Reading an antibody interface with NrdH-redoxin

The target is NrdH-redoxin: MATKIIVYTKNNCPNCMRAKMLLDSCPVEVEIVEKNIEESIEAYDECVNKYESNTAPTFRINGRTIMGFNEGEIMNVLGL

The starting binder is an antibody Fv: VH: QITLKESGPTLVKPTQTLTLTCTVSGFSVSIFQVHWIRQPPGKALEWLGVIYGTGSTRYNAAFMSRLTITKDNSKNQVVLTMNNMDPVDTATYYCARSQRVEGSLEYWGQGTLVTVSS VL: DIQMTQSPSSLSASVGDRVTITCKASQDITNYIAWYQQKPGKAPKLLIYDGSSRATGVPDRFSGSGYGTDFTFTISSLQPEDIATYFCQQYISYEYTFGQGTKLEIK

A model of the two together, with the target as the first chain:
């Protein structure tokens, strides 16, 4: 079963593009749900208020919040 | 038209509790987070804490035992309470709001100098 | 916590000079760094965020670069009104930390 990853993004975000590229090349099967915090107040509220993150991208993976494009932490949570 | 303004006492005696109010305009504290930062004279800025739109808070570990941040959504006010003040706590205290799309601090109050002395 | 080490602590330059200030983060912050200008008696003013993005209304002589742990703030041609203290700040963590500042003077 694919690992579900929620990615909170913003417009004109190079780190968000890097994040998508990393996850697309990931050797484990992932299901990516993108939520744009500029286009949805609900996405903003989840990312900033519920998960208390101040960065785009922000990741929700296996009950953990990863703030920013932290490649090492993302790979660690995915068992890589 | 986003503004923040700090108000409260400018002189506090050692051991007393400081209470400062940040009154905001142009946005709702029910949605946007508000930070408190201080700057001792001639020194670096120190982040104190944040209150999120949900009312949840996070504090600088160095201050968390004597620091409380609360808010009143209907008044658009955020309140800093800091117990057991000491002369080393003399600083200019700011409230600030981050940008909507990332956490850098775009909007700052003018600051209020709080002097702690006998 | 994430420490931000800024250098130099003070700098003297002439109008028209290129000015460079650096910050080093104690751990990888990708590019979640902001740069502020602060004039005496005033609140800080945000100049640069996300490593290299200029805040609204900030002249293009101000720029930022870097990724990971090493960051640079540049004024391409110093103007008289740029006399201030400049400092960096990371926001990859909820516990924000600031550099000590660089006091910039005209010689």
């Amino acid at each position: 079963m694919a690992t579900k990853i929620i990615v909170y993004t913003k417009n004109n975000c190079p780190n968000c593009m890097r994040a998508k590229m990393l996850l697309d090349s990931c050797p484990v099967e992932v299901e990516i749900v993108e939520k744009n915090i500029e286009e949805s107040i609900e996405a903003y509220d989840e990312c900033v208020n519920k998960y208390e993150s101040n960065t785009a991208p922000t990741f929700r993976i296996n009950g953990r919040t990863i703030m920013g494009f932290n490649e090492g932490e993302i790979m660690n949570v995915l068992g890589l | 038209q986003i503004t923040l303004k700090e108000s409260g006492p400018t002189l506090v005696k050692p051991t007393q509790t400081l209470t400062l109010t940040c009154t905001v305009s142009g946005f709702s504290v029910s949605i946007f987070q508000v930070h408190w930062i201080r700057q001792p004279p001639g020194k670096a800025l120190e982040w104190l804490g944040v209150i999120y739109g949900t009312g949840s808070t996070r504090y600088n570990a160095a201050f968390m035992s004597r620091l409380t941040i609360t808010k009143d959504n209907s008044k658009n006010q955020v309140v800093l309470t800091m117990n057991n003040m000491d002369p080393v706590d003399t600083a200019t205290y700011y409230c600030a709001r981050s940008q909507r799309v990332e956490g850098s601090l775009e909007y700052w109050g003018q600051g209020t100098l709080v002097t702690v002395s006998s | 916590d994430i420490q931000m080490t800024q250098s130099p602590s003070s700098l003297s330059a002439s109008v028209g000079d290129r000015v460079t200030i650096t910050c080093k983060a104690s751990q990888d912050i990708t590019n979640y760094i902001a740069w502020y200008q602060q004039k005496p008696g005033k609140a800080p003013k945000l100049l640069i965020y996300d490593g290299s993005s200029r805040a609204t209304g900030v002249p293009d002589r101000f720029s930022g670069s870097g990724y990971g742990t090493d960051f640079t703030f540049t004024i391409s041609s110093l103007q008289p009104e740029d006399i201030a203290t400049y400092f960096c700040q990371q926001y990859i963590s909820y516990e924000y930390t600031f550099g000590q500042g660089t006091k910039l003077e005209i010689k």

The heavy chain sits against a target helix bearing Tyr44 and Asn49, and against loop residues Ile37, Glu38 and Glu52. The light chain covers target Lys10, Asn15, Thr55, Ala56 and Gly68, and both chains meet at target Asn54. Numbering runs sequentially along each chain. Antibody residues are marked heavy or light, and unmarked residues belong to the target.

Nothing here has been measured: all structures and effects on binding are a model's predictions. Each trial mutates the best design so far, called the parent.

Trial 1 makes heavy Arg58Pro, replacing a CDR-H2 arginine that forms a salt bridge with Glu52. The variant is predicted to bind about as well as the parent, which stays. Proline has no lasting contact, and heavy Tyr52 and Ser56 also let go of Glu52. Meanwhile heavy Arg100 leaves Tyr44 for Lys10 and a salt bridge with Glu38, which may compensate.

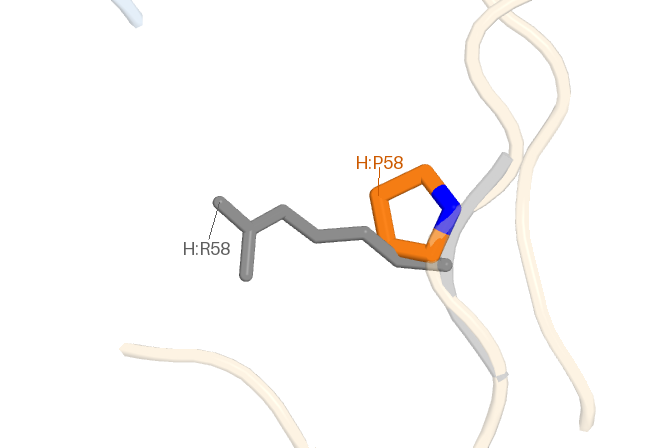
Heavy Arg58Pro, with the old binder overlaid on the new pose, the old side chain gray and the new orange; target residues, blue in close-ups, are too distant to appear. Here and below, any dashes link polar atoms that lie close in one sampled model; the discussion ignores those that don't recur across predictions.

Trial 2 makes heavy Ser56Tyr, at a serine that hydrogen-bonds to Glu52. When this mutation enters the parent, predicted binding weakens. The variant cannot be placed reliably on the target, but a plausible explanation is that tyrosine holds its hydroxyl too far out to replace serine's.

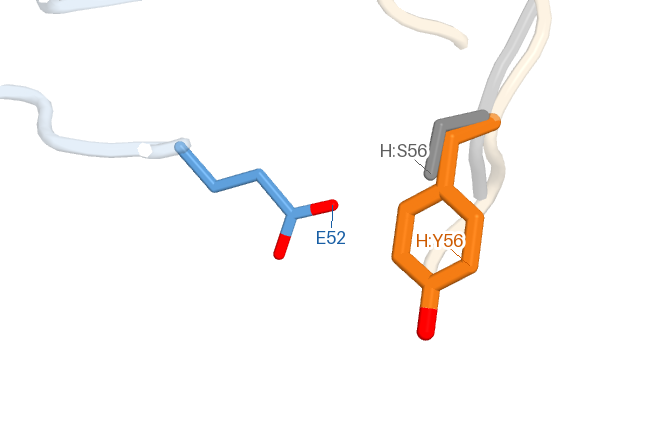
Heavy Ser56Tyr beside target Glu52.

Trial 3 combines heavy Gln33Met, light Thr30Trp and light Tyr32Val. The glutamine hydrogen-bonds to Asn54 and the threonine grazes Phe69. The tyrosine lies against Thr55, Ala56 and Gly68, hydrogen-bonding to Asn15 and the Ala56 backbone. The computed effect on binding is detrimental, and the pose is uncertain. Lost hydrogen bonds may contribute, though no single mutation can be blamed.

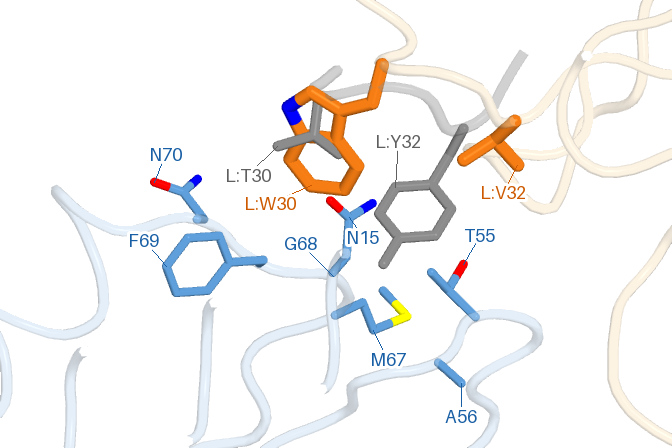
Light Tyr32Val and Thr30Trp with target Asn15, Thr55, Ala56, Gly68 and Phe69.

Trial 4 brings together heavy Arg100Thr, light Asn31Phe and light Tyr96Val. The arginine rests on Tyr44 and hydrogen-bonds to the Ile37 backbone, while the asparagine bonds to Asn15 and the tyrosine to Asn54. With these mutations, modelled binding appears greatly diminished. No dependable structure emerges, but threonine lacks arginine's reach, and the other two new side chains cannot form hydrogen bonds.

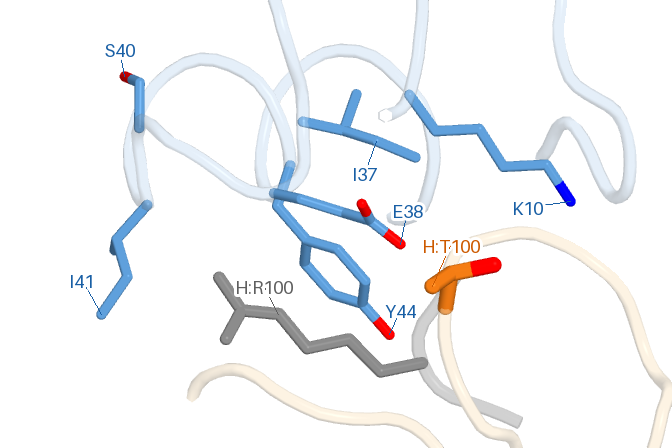
Heavy Arg100Thr near target Lys10, Ile37, Glu38 and Tyr44.

Trial 5 makes light Tyr32Trp, changing the CDR-L1 ring that contacts Asn15, Thr55, Ala56 and Gly68. The predicted interaction loses much of the parent's strength. The geometry is unresolved, though tryptophan is probably too bulky here and has no hydroxyl to offer.

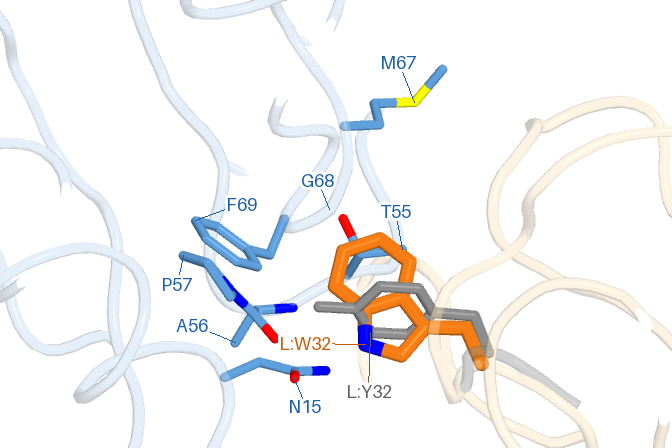
Light Tyr32Trp overlaid on the parent's pose, among target Asn15, Thr55, Ala56 and Gly68.

Trial 6 combines heavy Tyr52His, heavy Arg100Gly and light Tyr96Asn. The old residues contact, respectively, Glu52, the pair Ile37 and Tyr44, and Asn54. For predicted binding, the combination is very harmful. All three side chains shrink and may fall short of their partners, but there is no trustworthy pose to check.

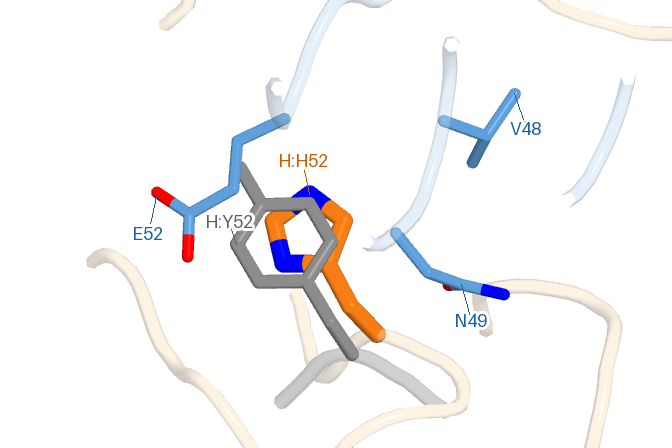
Heavy Tyr52His with target Val48, Asn49 and Glu52.

Trial 7 makes heavy Arg58Lys, again replacing the salt-bridge partner of Glu52. The variant is expected to bind about as well as the parent, which is still the starting design. Lysine keeps the charge but makes no persistent contact. Together with the proline result, this suggests that the bridge adds little.

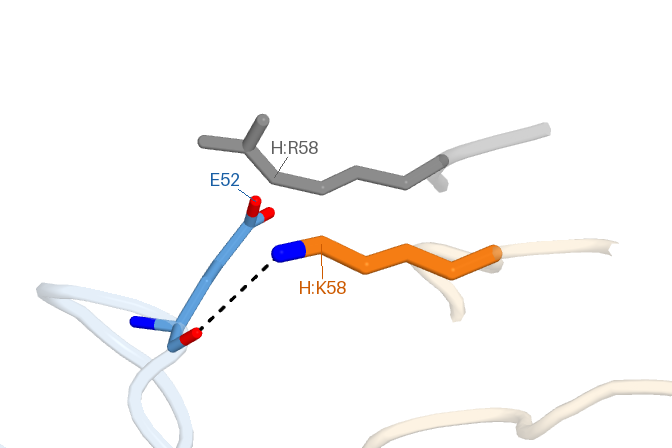
Heavy Arg58Lys and target Glu52.

Trial 8 makes light Tyr96Arg in CDR-L3, where the tyrosine hydrogen-bonds to Asn54. When arginine is introduced, predicted binding improves, and the variant becomes the parent. Arginine keeps a bond to Asn54, and the backbones of light Tyr91 and Ser93 now bond to it too. This fuller polar network may explain the gain.

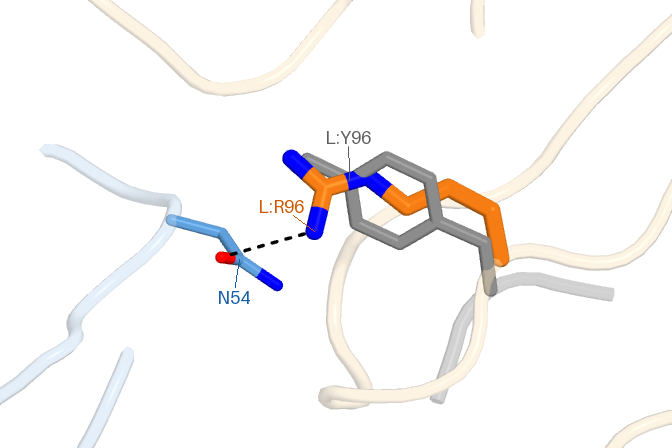
Light Tyr96Arg beside target Asn54.

Trial 9 makes light Ser93Leu, at a residue whose backbone bonds to Asn54. The effect on computed binding is strongly detrimental. Leucine only brushes Asn54, and the bond is gone. A larger side chain may shift the loop, so even a backbone contact can depend on residue identity.

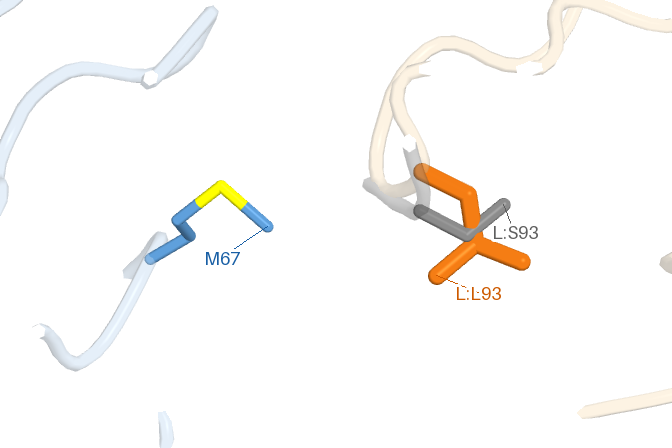
Light Ser93Leu near target Met67.

Trial 10 makes heavy Gly53Asp, where the glycine backbone hydrogen-bonds to Asn49. With aspartate present, predicted binding appears sharply diminished. The model settles on no clear pose. The added side chain could crowd the helix, and its charge could repel nearby Asp45.

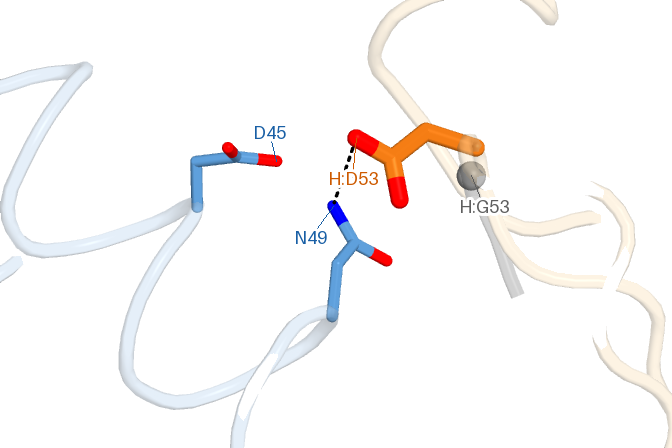
Heavy Gly53Asp with target Asp45 and Asn49.

Trial 11 makes light Tyr32Leu. In this parent the tyrosine lies against Thr55 and Gly68 and bonds to Asn15 and the backbones of Ala56 and Phe69. The modelled interaction loses a great deal of strength, and its geometry is unclear. Since tryptophan also fares badly, the site seems to need tyrosine's shape and hydroxyl more than hydrophobic bulk.

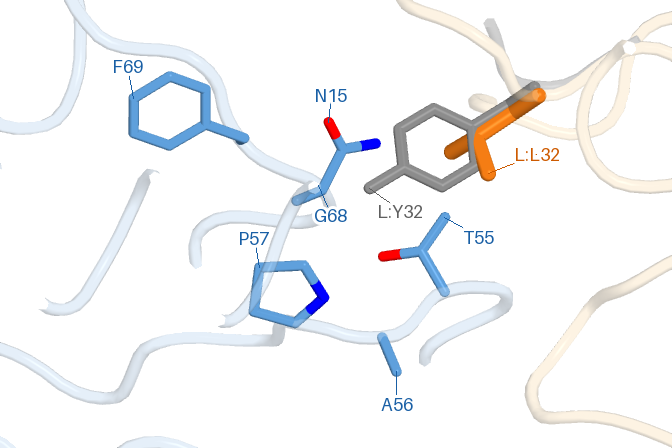
Light Tyr32Leu overlaid on the parent's pose, with target Asn15, Thr55, Ala56, Gly68 and Phe69.

Trial 12 combines heavy Gln33Glu, heavy Arg100Leu and light Arg96Trp. Here heavy Gln33 just reaches Val48, heavy Arg100 rests on Tyr44 and bonds to the Ile37 and Glu38 backbones, and light Arg96 bonds to Asn54. For binding, the set is predicted to be very harmful. Glutamate gains hydrogen bonds to Tyr44 and Asn54, but leucine merely leans on Tyr44 and tryptophan on Asn54. Light Tyr32 adds contact with Asn15, while light Tyr91 and Ser93 lose their bonds to Asn54. The polar losses probably outweigh the gains.

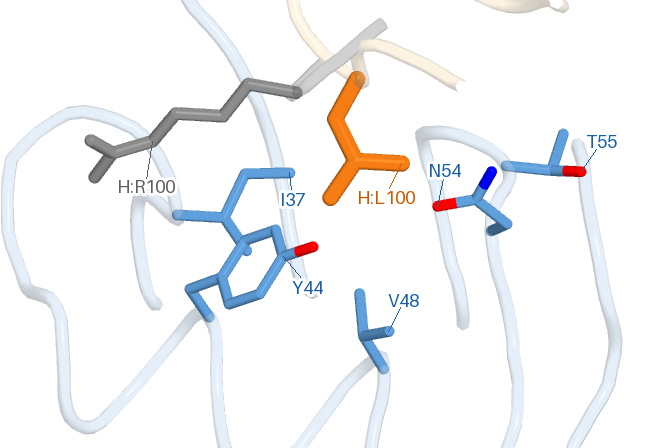
Heavy Arg100Leu, with the old binder overlaid on the new pose, near target Ile37, Tyr44 and Asn54.

Trial 13 makes light Tyr94Arg, replacing a ring that sits against Glu52 and Met67. The variant is predicted to bind more avidly than the parent and takes its place. Arginine preserves both contacts and adds hydrogen bonds to the Tyr51 and Glu52 backbones, while light Arg96 settles against Asn54. The new side chain's long stem seems to stand in for the ring while its tip reaches backbone carbonyls.

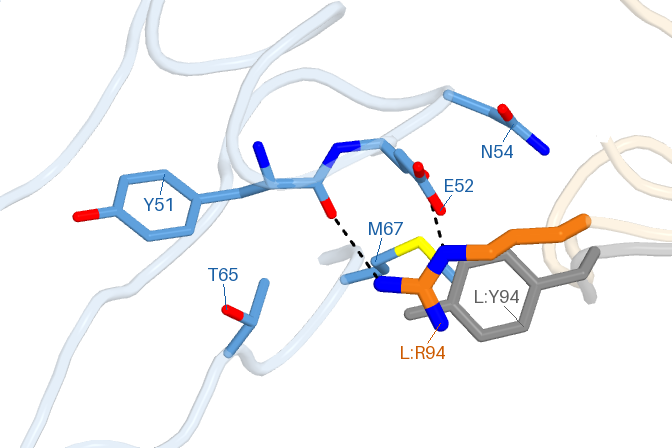
Light Tyr94Arg with target Tyr51, Glu52, Asn54 and Met67.

Trial 14 combines heavy Val101Tyr, heavy Gly103Asn and light Tyr91Thr. The valine touches Lys10 and Glu38, and the other two bond to Asn54 through their backbones. When these mutations are introduced, predicted binding weakens. The new tyrosine meets Ile37, Glu38 and Tyr44, the asparagine bonds to Thr55 and the Asn54 backbone, and the threonine skims Thr55. However, heavy Arg100 loses its Ile37 bond and Tyr44 contact, and light positions 91 and 93 lose their Asn54 bonds. The larger residues may be displacing useful neighbours.

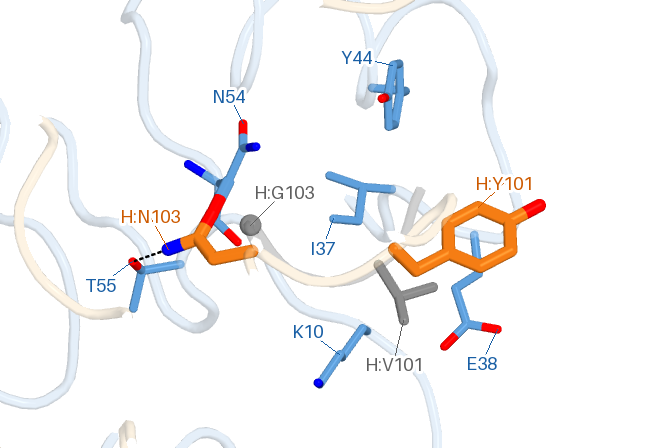
Heavy Val101Tyr and Gly103Asn among target Ile37, Glu38, Tyr44, Asn54 and Thr55.

Trial 15 makes heavy Glu102Asp, shortening a CDR-H3 residue in marginal contact with Lys10 and Asn54. The predicted effect on binding is favorable, and the mutation is carried forward. Aspartate forms a salt bridge with Lys10, probably because the shorter chain positions the charge better. Heavy Val101 gives up its packing against Lys10, as does light Arg96 against Asn54.

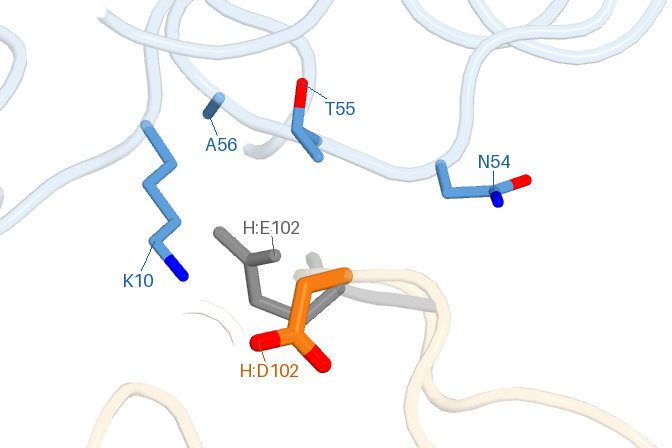
Heavy Glu102Asp with target Lys10, Asn54, Thr55 and Ala56.

Trial 16 makes light Arg96Tyr, restoring the original residue where arginine bonds to Asn54. With tyrosine present, modelled binding appears essentially unaffected, and the parent stays. The ring lies against Asn54, while heavy Arg100 leaves Ile37, Glu38 and Tyr44 for the Asn11 backbone and the like-charged Lys10. Arginine's earlier advantage at light 96 seems to depend on the surrounding sequence.

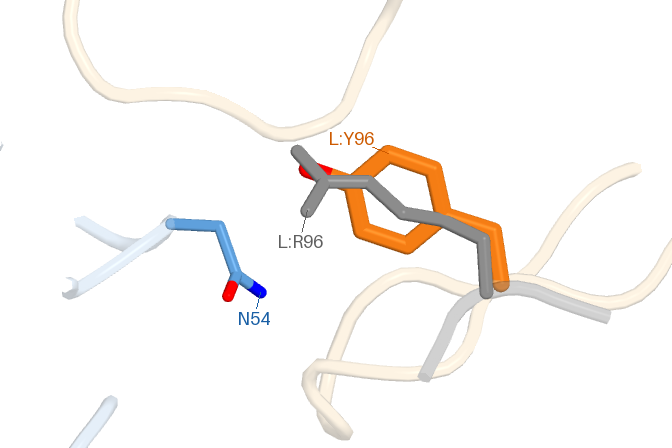
Light Arg96Tyr beside target Asn54.

Trial 17 combines heavy Gln99Gly, light Thr30Val and light Arg96Tyr. The glutamine has no stable target contact, the threonine grazes Asn15 and Phe69, and the arginine bonds to Asn54. The predicted interaction gains strength over the parent, and all three mutations are kept. Glycine remains out of contact, valine grazes the same residues, and tyrosine bonds to Asn54. Heavy Gln33 regains its Asn54 bond and heavy Val101 its Lys10 contact. However, the heavy Asp102 salt bridge disappears, as do the bonds from heavy Arg100 to Glu38 and light Tyr91 to Asn54. These contacts do not clearly explain the gain, and no single mutation earns the credit.

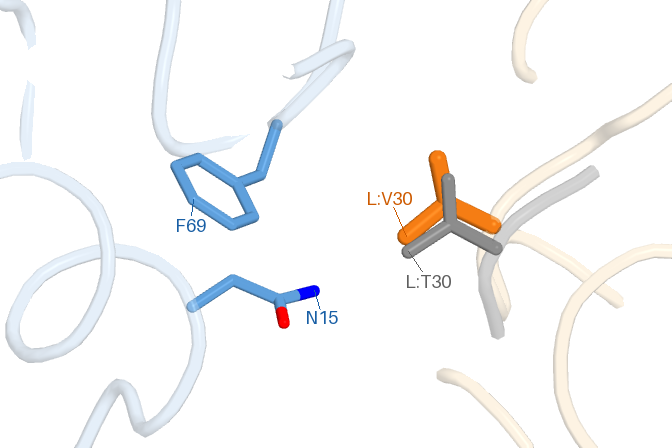
Light Thr30Val near target Asn15 and Phe69.

That variant is the best overall: VH: QITLKESGPTLVKPTQTLTLTCTVSGFSVSIFQVHWIRQPPGKALEWLGVIYGTGSTRYNAAFMSRLTITKDNSKNQVVLTMNNMDPVDTATYYCARSGRVDGSLEYWGQGTLVTVSS VL: DIQMTQSPSSLSASVGDRVTITCKASQDIVNYIAWYQQKPGKAPKLLIYDGSSRATGVPDRFSGSGYGTDFTFTISSLQPEDIATYFCQQYISREYTFGQGTKLEIK

It carries heavy Gln99Gly and Glu102Asp with light Thr30Val and Tyr94Arg, and light 96 is back to tyrosine. It is predicted to bind far better than the start, with a confidently modelled interface.

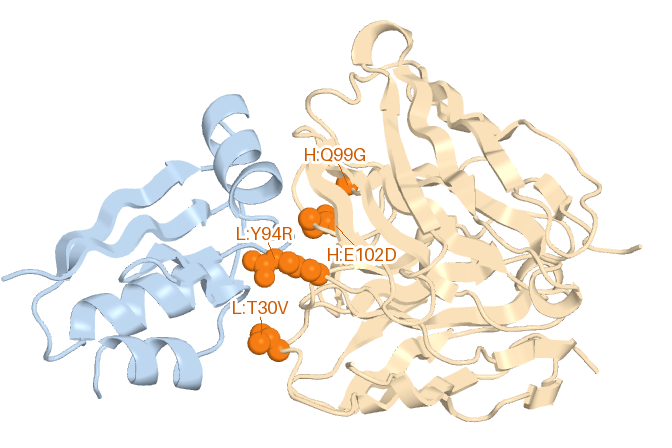
The final complex, with the target pale blue, the binder pale orange and side chains that differ from the start as orange spheres.

Against this target, the predictions favor well-placed hydrogen bonds, many of them to backbone. They favor tyrosine at light 32, arginine at light 94 to reach the Tyr51 and Glu52 backbones, and aspartate over glutamate at heavy 102 near Lys10. Arginine at heavy 100 also looks useful for spanning Ile37 and Tyr44, although it is only ever replaced alongside other residues. Asn54 is best surrounded by polar partners: heavy Gln33, the heavy Gly103 backbone, and tyrosine or arginine at light 96.

The predictions also favor keeping heavy Gly53, heavy Ser56 and light Ser93 small, whereas heavy 58 tolerates change. The moves to avoid are adding bulk at those small residues, replacing light Tyr32, and trading hydrogen bonds for hydrophobic contact alone.